A nanobody against an EthD domain protein, step by step

The starting design is a nanobody modelled against an EthD domain-containing protein from Chloroflexota, lying mainly along a helical face of the target. Its structures are generated by a model, and every effect on binding is predicted from them rather than measured.

Target sequence: MQKLVFVLQLRDDMGREEALRYWREAHGPIACKLPGLKKYVQDHATAALEGDLQFGGVAELWFDSREALESALASPEWRATLADVPNFAVLERSWGALVDEVAVV

Starting nanobody: QVQLQESGGGLVQAGGSLRLSCAGSGRTLSTFLMAWFRQAPGKEREFVSSIRMSSGSTVYRDSVKGRFTIARDNAANAVYLQMNSLKPEDTAVYYCAAISIKSVFAYWGQGTQVTVSS

Predicted structure:
Amino acid sequence: MQKLVFVLQLRDDMGREEALRYWREAHGPIACKLPGLKKYVQDHATAALEGDLQFGGVAELWFDSREALESALASPEWRATLADVPNFAVLERSWGALVDEVAVV
Amino acid sequence: QVQLQESGGGLVQAGGSLRLSCAGSGRTLSTFLMAWFRQAPGKEREFVSSIRMSSGSTVYRDSVKGRFTIARDNAANAVYLQMNSLKPEDTAVYYCAAISIKSVFAYWGQGTQVTVSS
Repeated sequence: MQKLVFVLQLRDDMGREEALRYWREAHGPIACKLPGLKKYVQDHATAALEGDLQFGGVAELWFDSREALESALASPEWRATLADVPNFAVLERSWGALVDEVAVV
Repeated sequence: QVQLQESGGGLVQAGGSLRLSCAGSGRTLSTFLMAWFRQAPGKEREFVSSIRMSSGSTVYRDSVKGRFTIARDNAANAVYLQMNSLKPEDTAVYYCAAISIKSVFAYWGQGTQVTVSS
């Protein structure tokens, strides 16, 4: 499995609950259309361990292989997913990374 | 806007080598994921290799590992695909793509034909 992680910053001009509901209910189905996507998890941040919350949440996406992931990044479905992000988040202040998922326990 | 132009394709015998080039204009490629895809007649376009222009990190389709090498040249605003030990099944139109993980745009070249004779 190959994994993509995306840390999202929510829009400042939306209520937090409204943005998270949009992410779950409207954006989620769009992102689920990504070719080769095997698992999709949204981590909605609920509280900071210290200070104020610094982000809205984390998207975690799993693909069968590195080539499946790279093909998805080149797909029109990926562009459709990104095009929808401004409805709830600020793409320019969000970050993504390819990760190795290491189960320590 | 990014314009991409592939070159270096041609006819080669099995076991031979070719070097593909992809030159970018309009914008620097330095922040993009650059990738090569290929498409044989009647088949789906398939991923071949990619390189992150900022870090140099590479990914290869399993069937080309050890035979193909992707390389970047940020100063020349270009990427290259060195293809060694070519096989008839490598015959395809090869496309260069510039992909931003945060952009609604992906940019594609027009393709260059690679034909490997047995």

Numbering runs sequentially along each chain, with no antibody scheme. The binder's framework and CDR2 meet the target's charged R66, E67 and E70, with salt bridges from binder R61 to target E67 and binder R52 to target E70. CDR3 lies across the target's hydrophobic L73, A74, W78, L82 and A83 and reaches a loop at L91 and S94. Each step mutates the binder and is compared with the baseline, the best design so far.

Introducing I99S is predicted to lower binding. In CDR3, I99 packs against target L73 and A74, whereas the serine variant cannot be placed with confidence. A small polar side chain probably covers this greasy patch poorly.

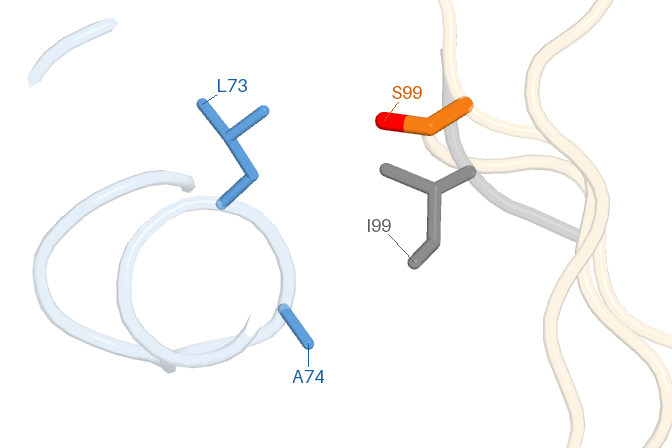
I99S beside target L73 and A74, with the old side chain gray, the new one orange and target residues blue. Each close-up shows one of several predicted models, with close polar atoms joined by dashes; the text follows the consensus of the predictions, so the two can differ.

Consider V59Y with S103L, a pair that worsens predicted binding. V59 in CDR2 rests on target R66 and E70, while S103 in CDR3 only grazes target R79 and L82. The variant has no reliable pose. Both replacements add bulk, and either could be responsible.

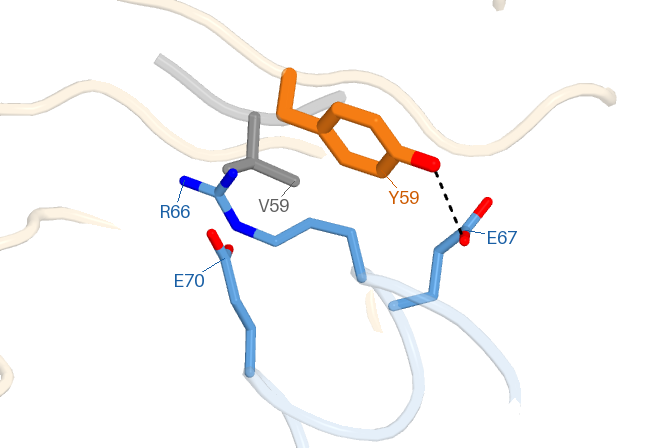
V59Y near target R66, E67 and E70.

With V59D and I101L in place, modelled binding is weaker than for the baseline. Aspartate would bring a negative charge to where valine meets target E70. Leucine reshapes a CDR3 residue that packs on target L73 and W78 and hydrogen-bonds to W78 through its backbone. The pose is uncertain, and the two effects cannot be separated.

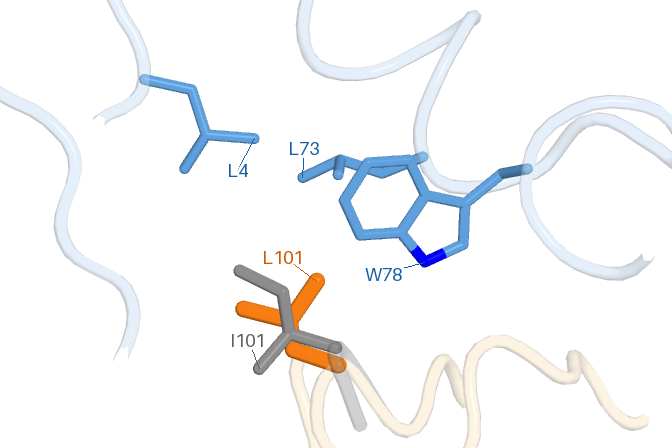
I101L, laid onto the earlier design's pose, near target L4, L73 and W78.

Once I101W and V104W are introduced, the predicted interaction weakens. I101 lies against target L73 and W78, and V104, also in CDR3, against target L82 and A83. Tryptophan is hydrophobic too, but two large ring systems may not fit, and no trustworthy pose emerges.

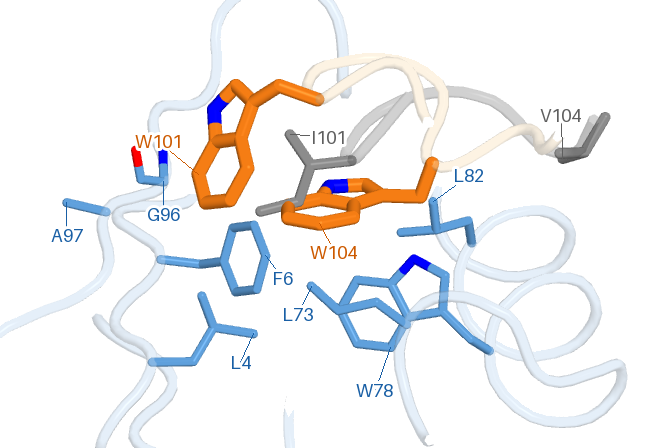
I101W and V104W among target residues including F6, L73, W78 and L82.

Introducing K102P is expected to reduce binding. This CDR3 lysine packs on target L91 and hydrogen-bonds to the backbone of target S94. Proline has neither its reach nor a hydrogen-bond donor, which may be why the variant's placement is uncertain.

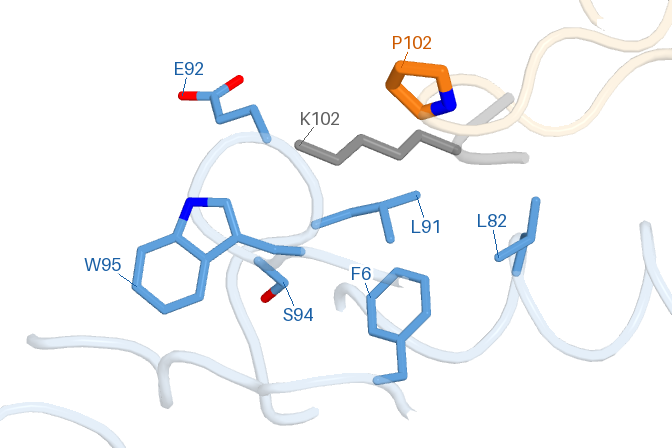
K102P, laid onto the earlier design's pose, near target F6, L91 and S94.

Consider F105N, which improves predicted binding and becomes the baseline. Phenylalanine and asparagine alike only brush target R79 from this CDR3 position, so contacts do not explain the gain. A polar residue may suit a spot where the ring has little to pack against.

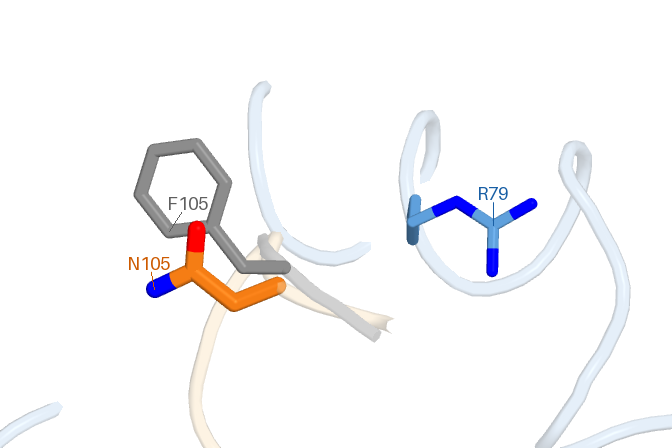
F105N beside target R79.

With S100G in place, computed binding is stronger than for the baseline, and the mutation joins F105N. Serine skims target W78, glycine skims W78 and L82, and binder I101 loses its packing on target L73. Nothing there accounts for an improvement, though glycine's flexibility may let CDR3 settle more comfortably.

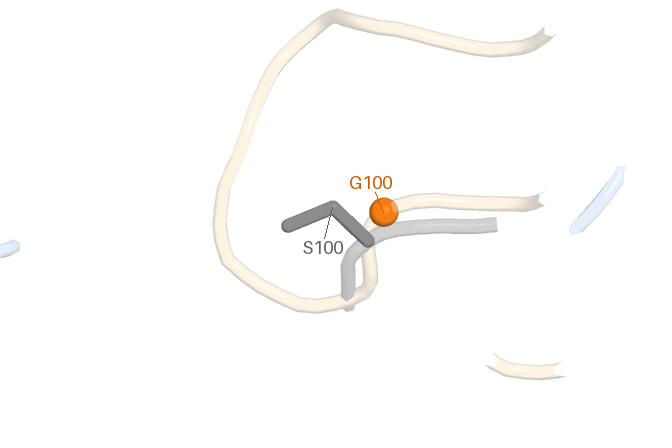
S100G, with no target residue close enough to be drawn.

Once S50D and V104W are introduced, the modelled interaction weakens sharply. S50 in CDR2 hydrogen-bonds to target E70, which would tend to repel an aspartate. Tryptophan again replaces the compact valine on target L82 and A83. With no dependable pose, either mutation or both could be at fault.

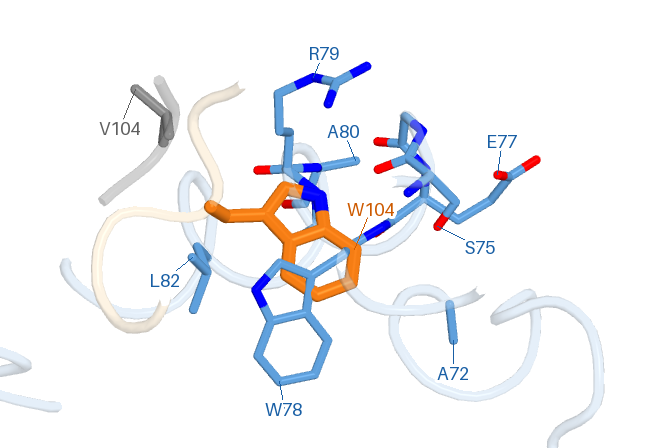
V104W, laid onto the earlier design's pose, near target W78, R79 and L82.

Introducing L33D is predicted to lower binding greatly. L33 in CDR1 packs against target L73, and the model cannot settle on a pose for the aspartate variant. Burying a charge against leucine, close to the acidic target E70, is likely to be costly.

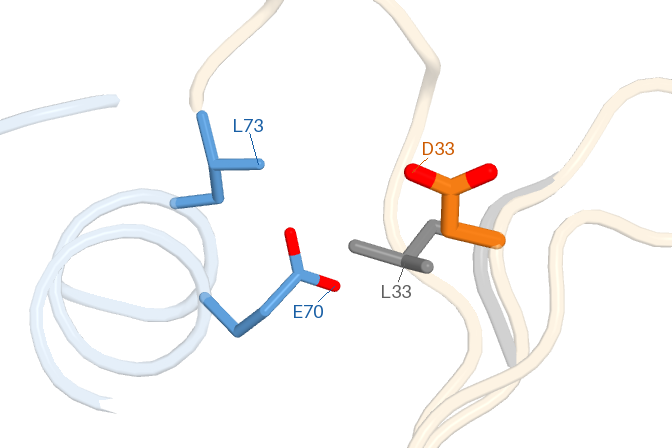
L33D near target E70 and L73.

Consider K102S, which makes predicted binding much worse. Serine only grazes target L82 and L91, giving up lysine's packing on L91 and its hydrogen bond to the target S94 backbone. A new contact between binder F37 and target S71 does not compensate. Together with the proline result, this suggests that the position needs length and a donor at its tip.

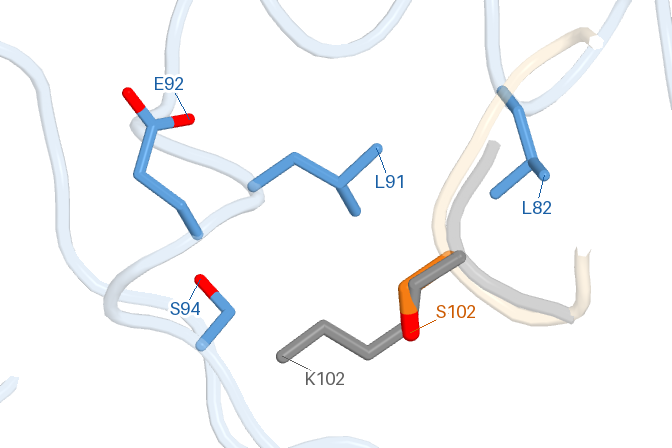
K102S near target L82, L91, E92 and S94.

With S50R and R52H in place, expected binding is far weaker than for the baseline. Both CDR2 residues engage target E70, S50 by a hydrogen bond and R52 by a salt bridge. Moving the arginine to position 50 keeps a positive charge nearby, yet gives no convincing pose. Geometry seems to matter as well as charge.

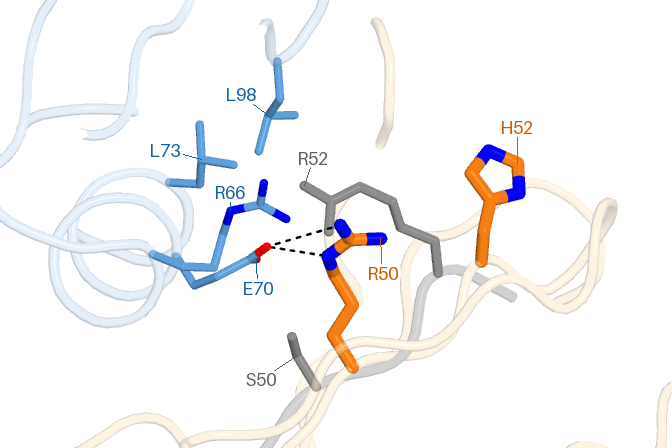
S50R and R52H near target R66, E70, L73 and L98.

Once R52T is introduced, the computed interaction weakens greatly. Threonine removes arginine's like-charge approach to target R66, but also the salt bridge to target E70, and makes no lasting contact itself. Binder L33 leaves target L73, while binder F37 and W108 pick up target S71 and A74. Threonine is probably too short to bridge the gap.

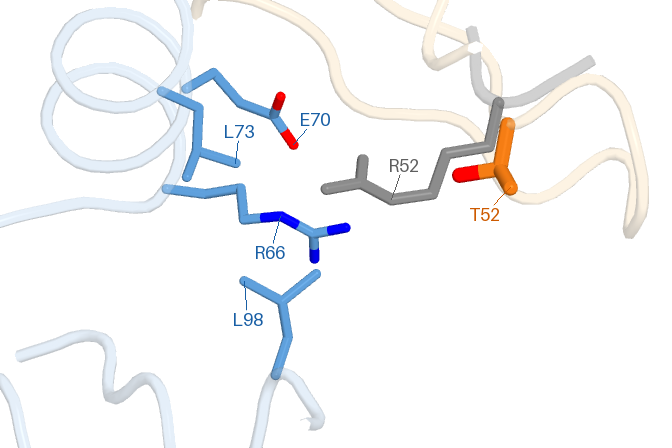
R52T near target R66, E70, L73 and L98.

Introducing R52Y leaves predicted binding about the same, so the baseline keeps arginine. Tyrosine hydrogen-bonds to target E70 and packs on E70 and target L98. Elsewhere, binder F37 gains target S71, and binder I101 loses its backbone hydrogen bond to target W78. A long neutral donor can apparently stand in for the salt bridge.

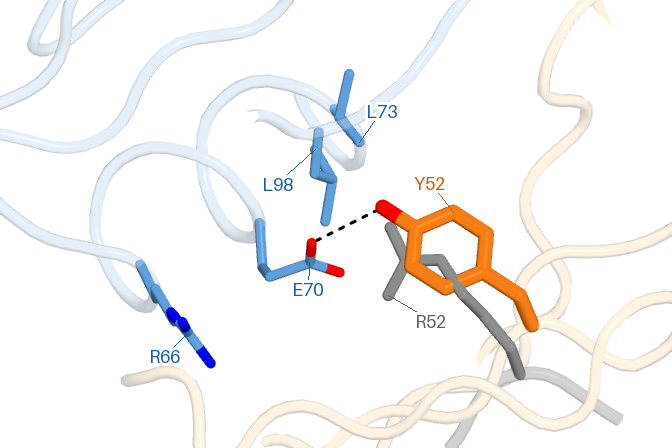
R52Y near target R66, E70, L73 and L98.

Consider R52V, which worsens modelled binding by a wide margin. Like threonine, valine has no steady hold on the target. The bond from binder I101 to target W78 also disappears, but the tyrosine variant lost it at no net cost, so failure to reach target E70 is the likelier cause.

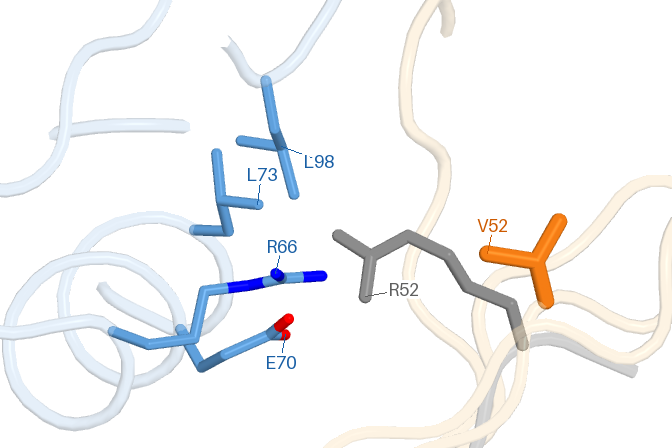
R52V near target R66, E70, L73 and L98.

With S50A in place, predicted binding is far weaker than for the baseline. Alanine lacks only the hydroxyl that bonds to target E70, yet the pose becomes unreliable. So small a change argues that this hydrogen bond is important.

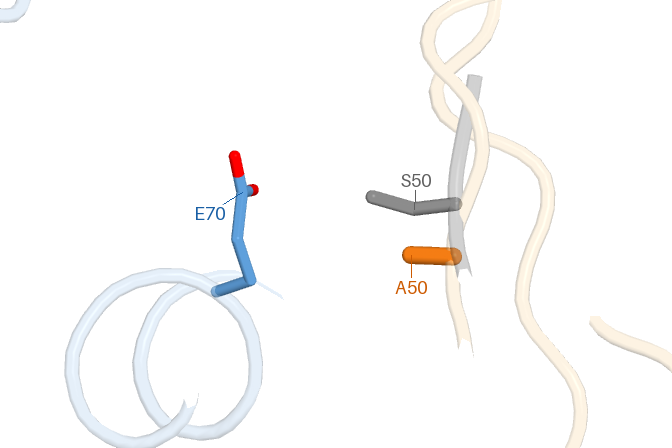
S50A beside target E70.

Once I99V and S103A are introduced, the expected interaction weakens markedly. Valine keeps isoleucine's packing on target A74 and adds L73. At position 103, a light touch on target L82 gives way to a backbone hydrogen bond with target R79. These contacts look favorable and leave the loss unexplained.

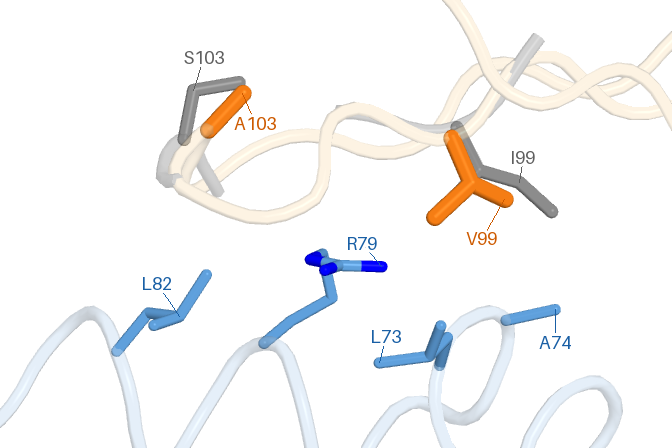
I99V and S103A near target L73, A74, R79 and L82.

Introducing R52H alone is predicted to lower binding. Histidine only brushes target R66 and E70, and the salt bridge is gone. Its intermediate reach may explain why it falls between tyrosine and the short side chains. The earlier pairing with S50R fared worse, suggesting that S50R did harm of its own.

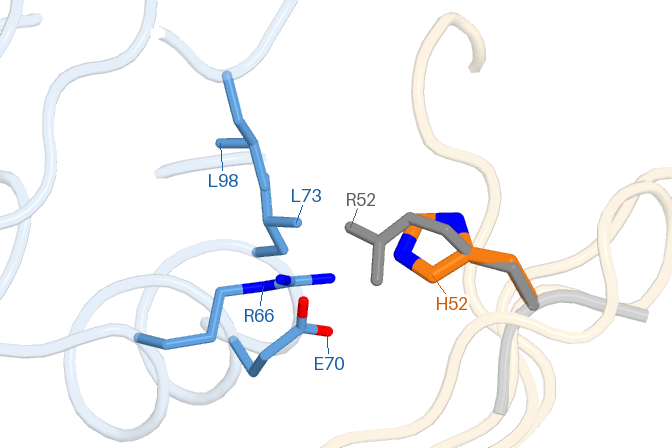
R52H near target R66, E70, L73 and L98.

Consider I99V with N105E, a pair that improves predicted binding and is carried forward. Valine packs on target A74 as isoleucine did. Asparagine has no steady contact in the baseline, whereas glutamate lightly touches target R79, a plausible attraction though not a salt bridge. Binder G100 gains a backbone hydrogen bond to R79, and binder F37 packs on target S71. Neither mutation can take sole credit, but valine's presence here points to S103A as the likelier liability in the earlier pair.

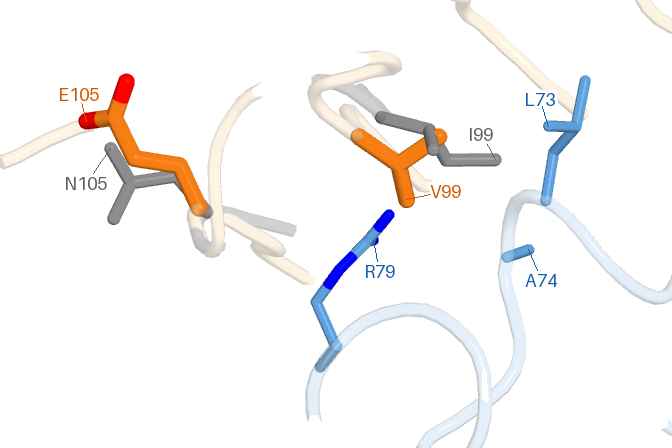
I99V and N105E near target L73, A74 and R79.

With V104Y in place, computed binding is far weaker than for the baseline. Tyrosine still packs on target L82 and A83, but binder G100 loses its bond to target R79 and binder K102 loses packing on target F6. The ring probably displaces the rest of CDR3, which would also fit both tryptophan pairs.

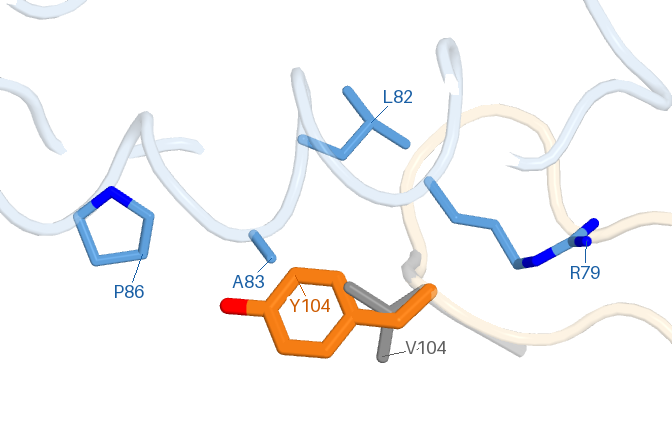
V104Y near target R79, L82, A83 and P86.

The best design overall carries I99V, S100G and F105E, the last by way of asparagine. It has a confidently modelled interface and is predicted to bind far better than the start.

Final nanobody: QVQLQESGGGLVQAGGSLRLSCAGSGRTLSTFLMAWFRQAPGKEREFVSSIRMSSGSTVYRDSVKGRFTIARDNAANAVYLQMNSLKPEDTAVYYCAAVGIKSVEAYWGQGTQVTVSS

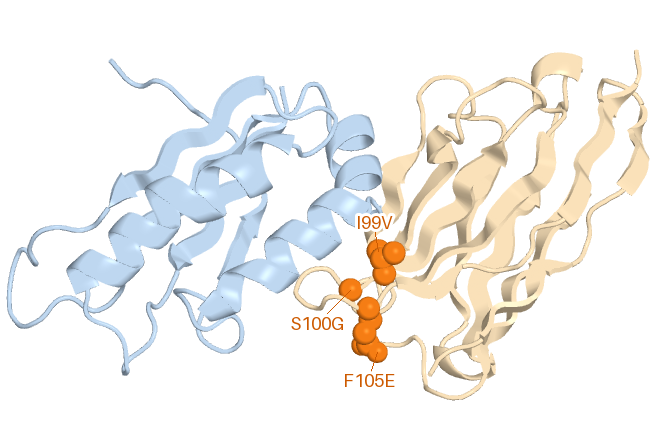
The final complex, target pale blue and binder pale orange, with side chains that differ from the start as orange spheres.

The predictions favor a binder that holds target E70 from two positions, with serine's small hydroxyl at 50 and a long donor, arginine or tyrosine, at 52. They favor aliphatic side chains on the target's hydrophobic face: binder L33 and I101 on target L73, valine or isoleucine at 99 on target A74, and a compact V104 on target L82 and A83. Binder K102 supplies the reach to target F6, L91 and S94. Glycine is preferred at 100, and a polar or acidic residue at 105 near target R79. Framework F37, F47 and R61 also contact the target, but their importance is untested.

The predictions disfavor shortening binder residues 52 or 102, removing the hydroxyl at 50, placing aspartate at 33 or serine at 99, and putting a large ring at 104. Binder positions 59, 101 and 103 change only in pairs, all predicted to bind less well, so keeping their original residues is the cautious choice.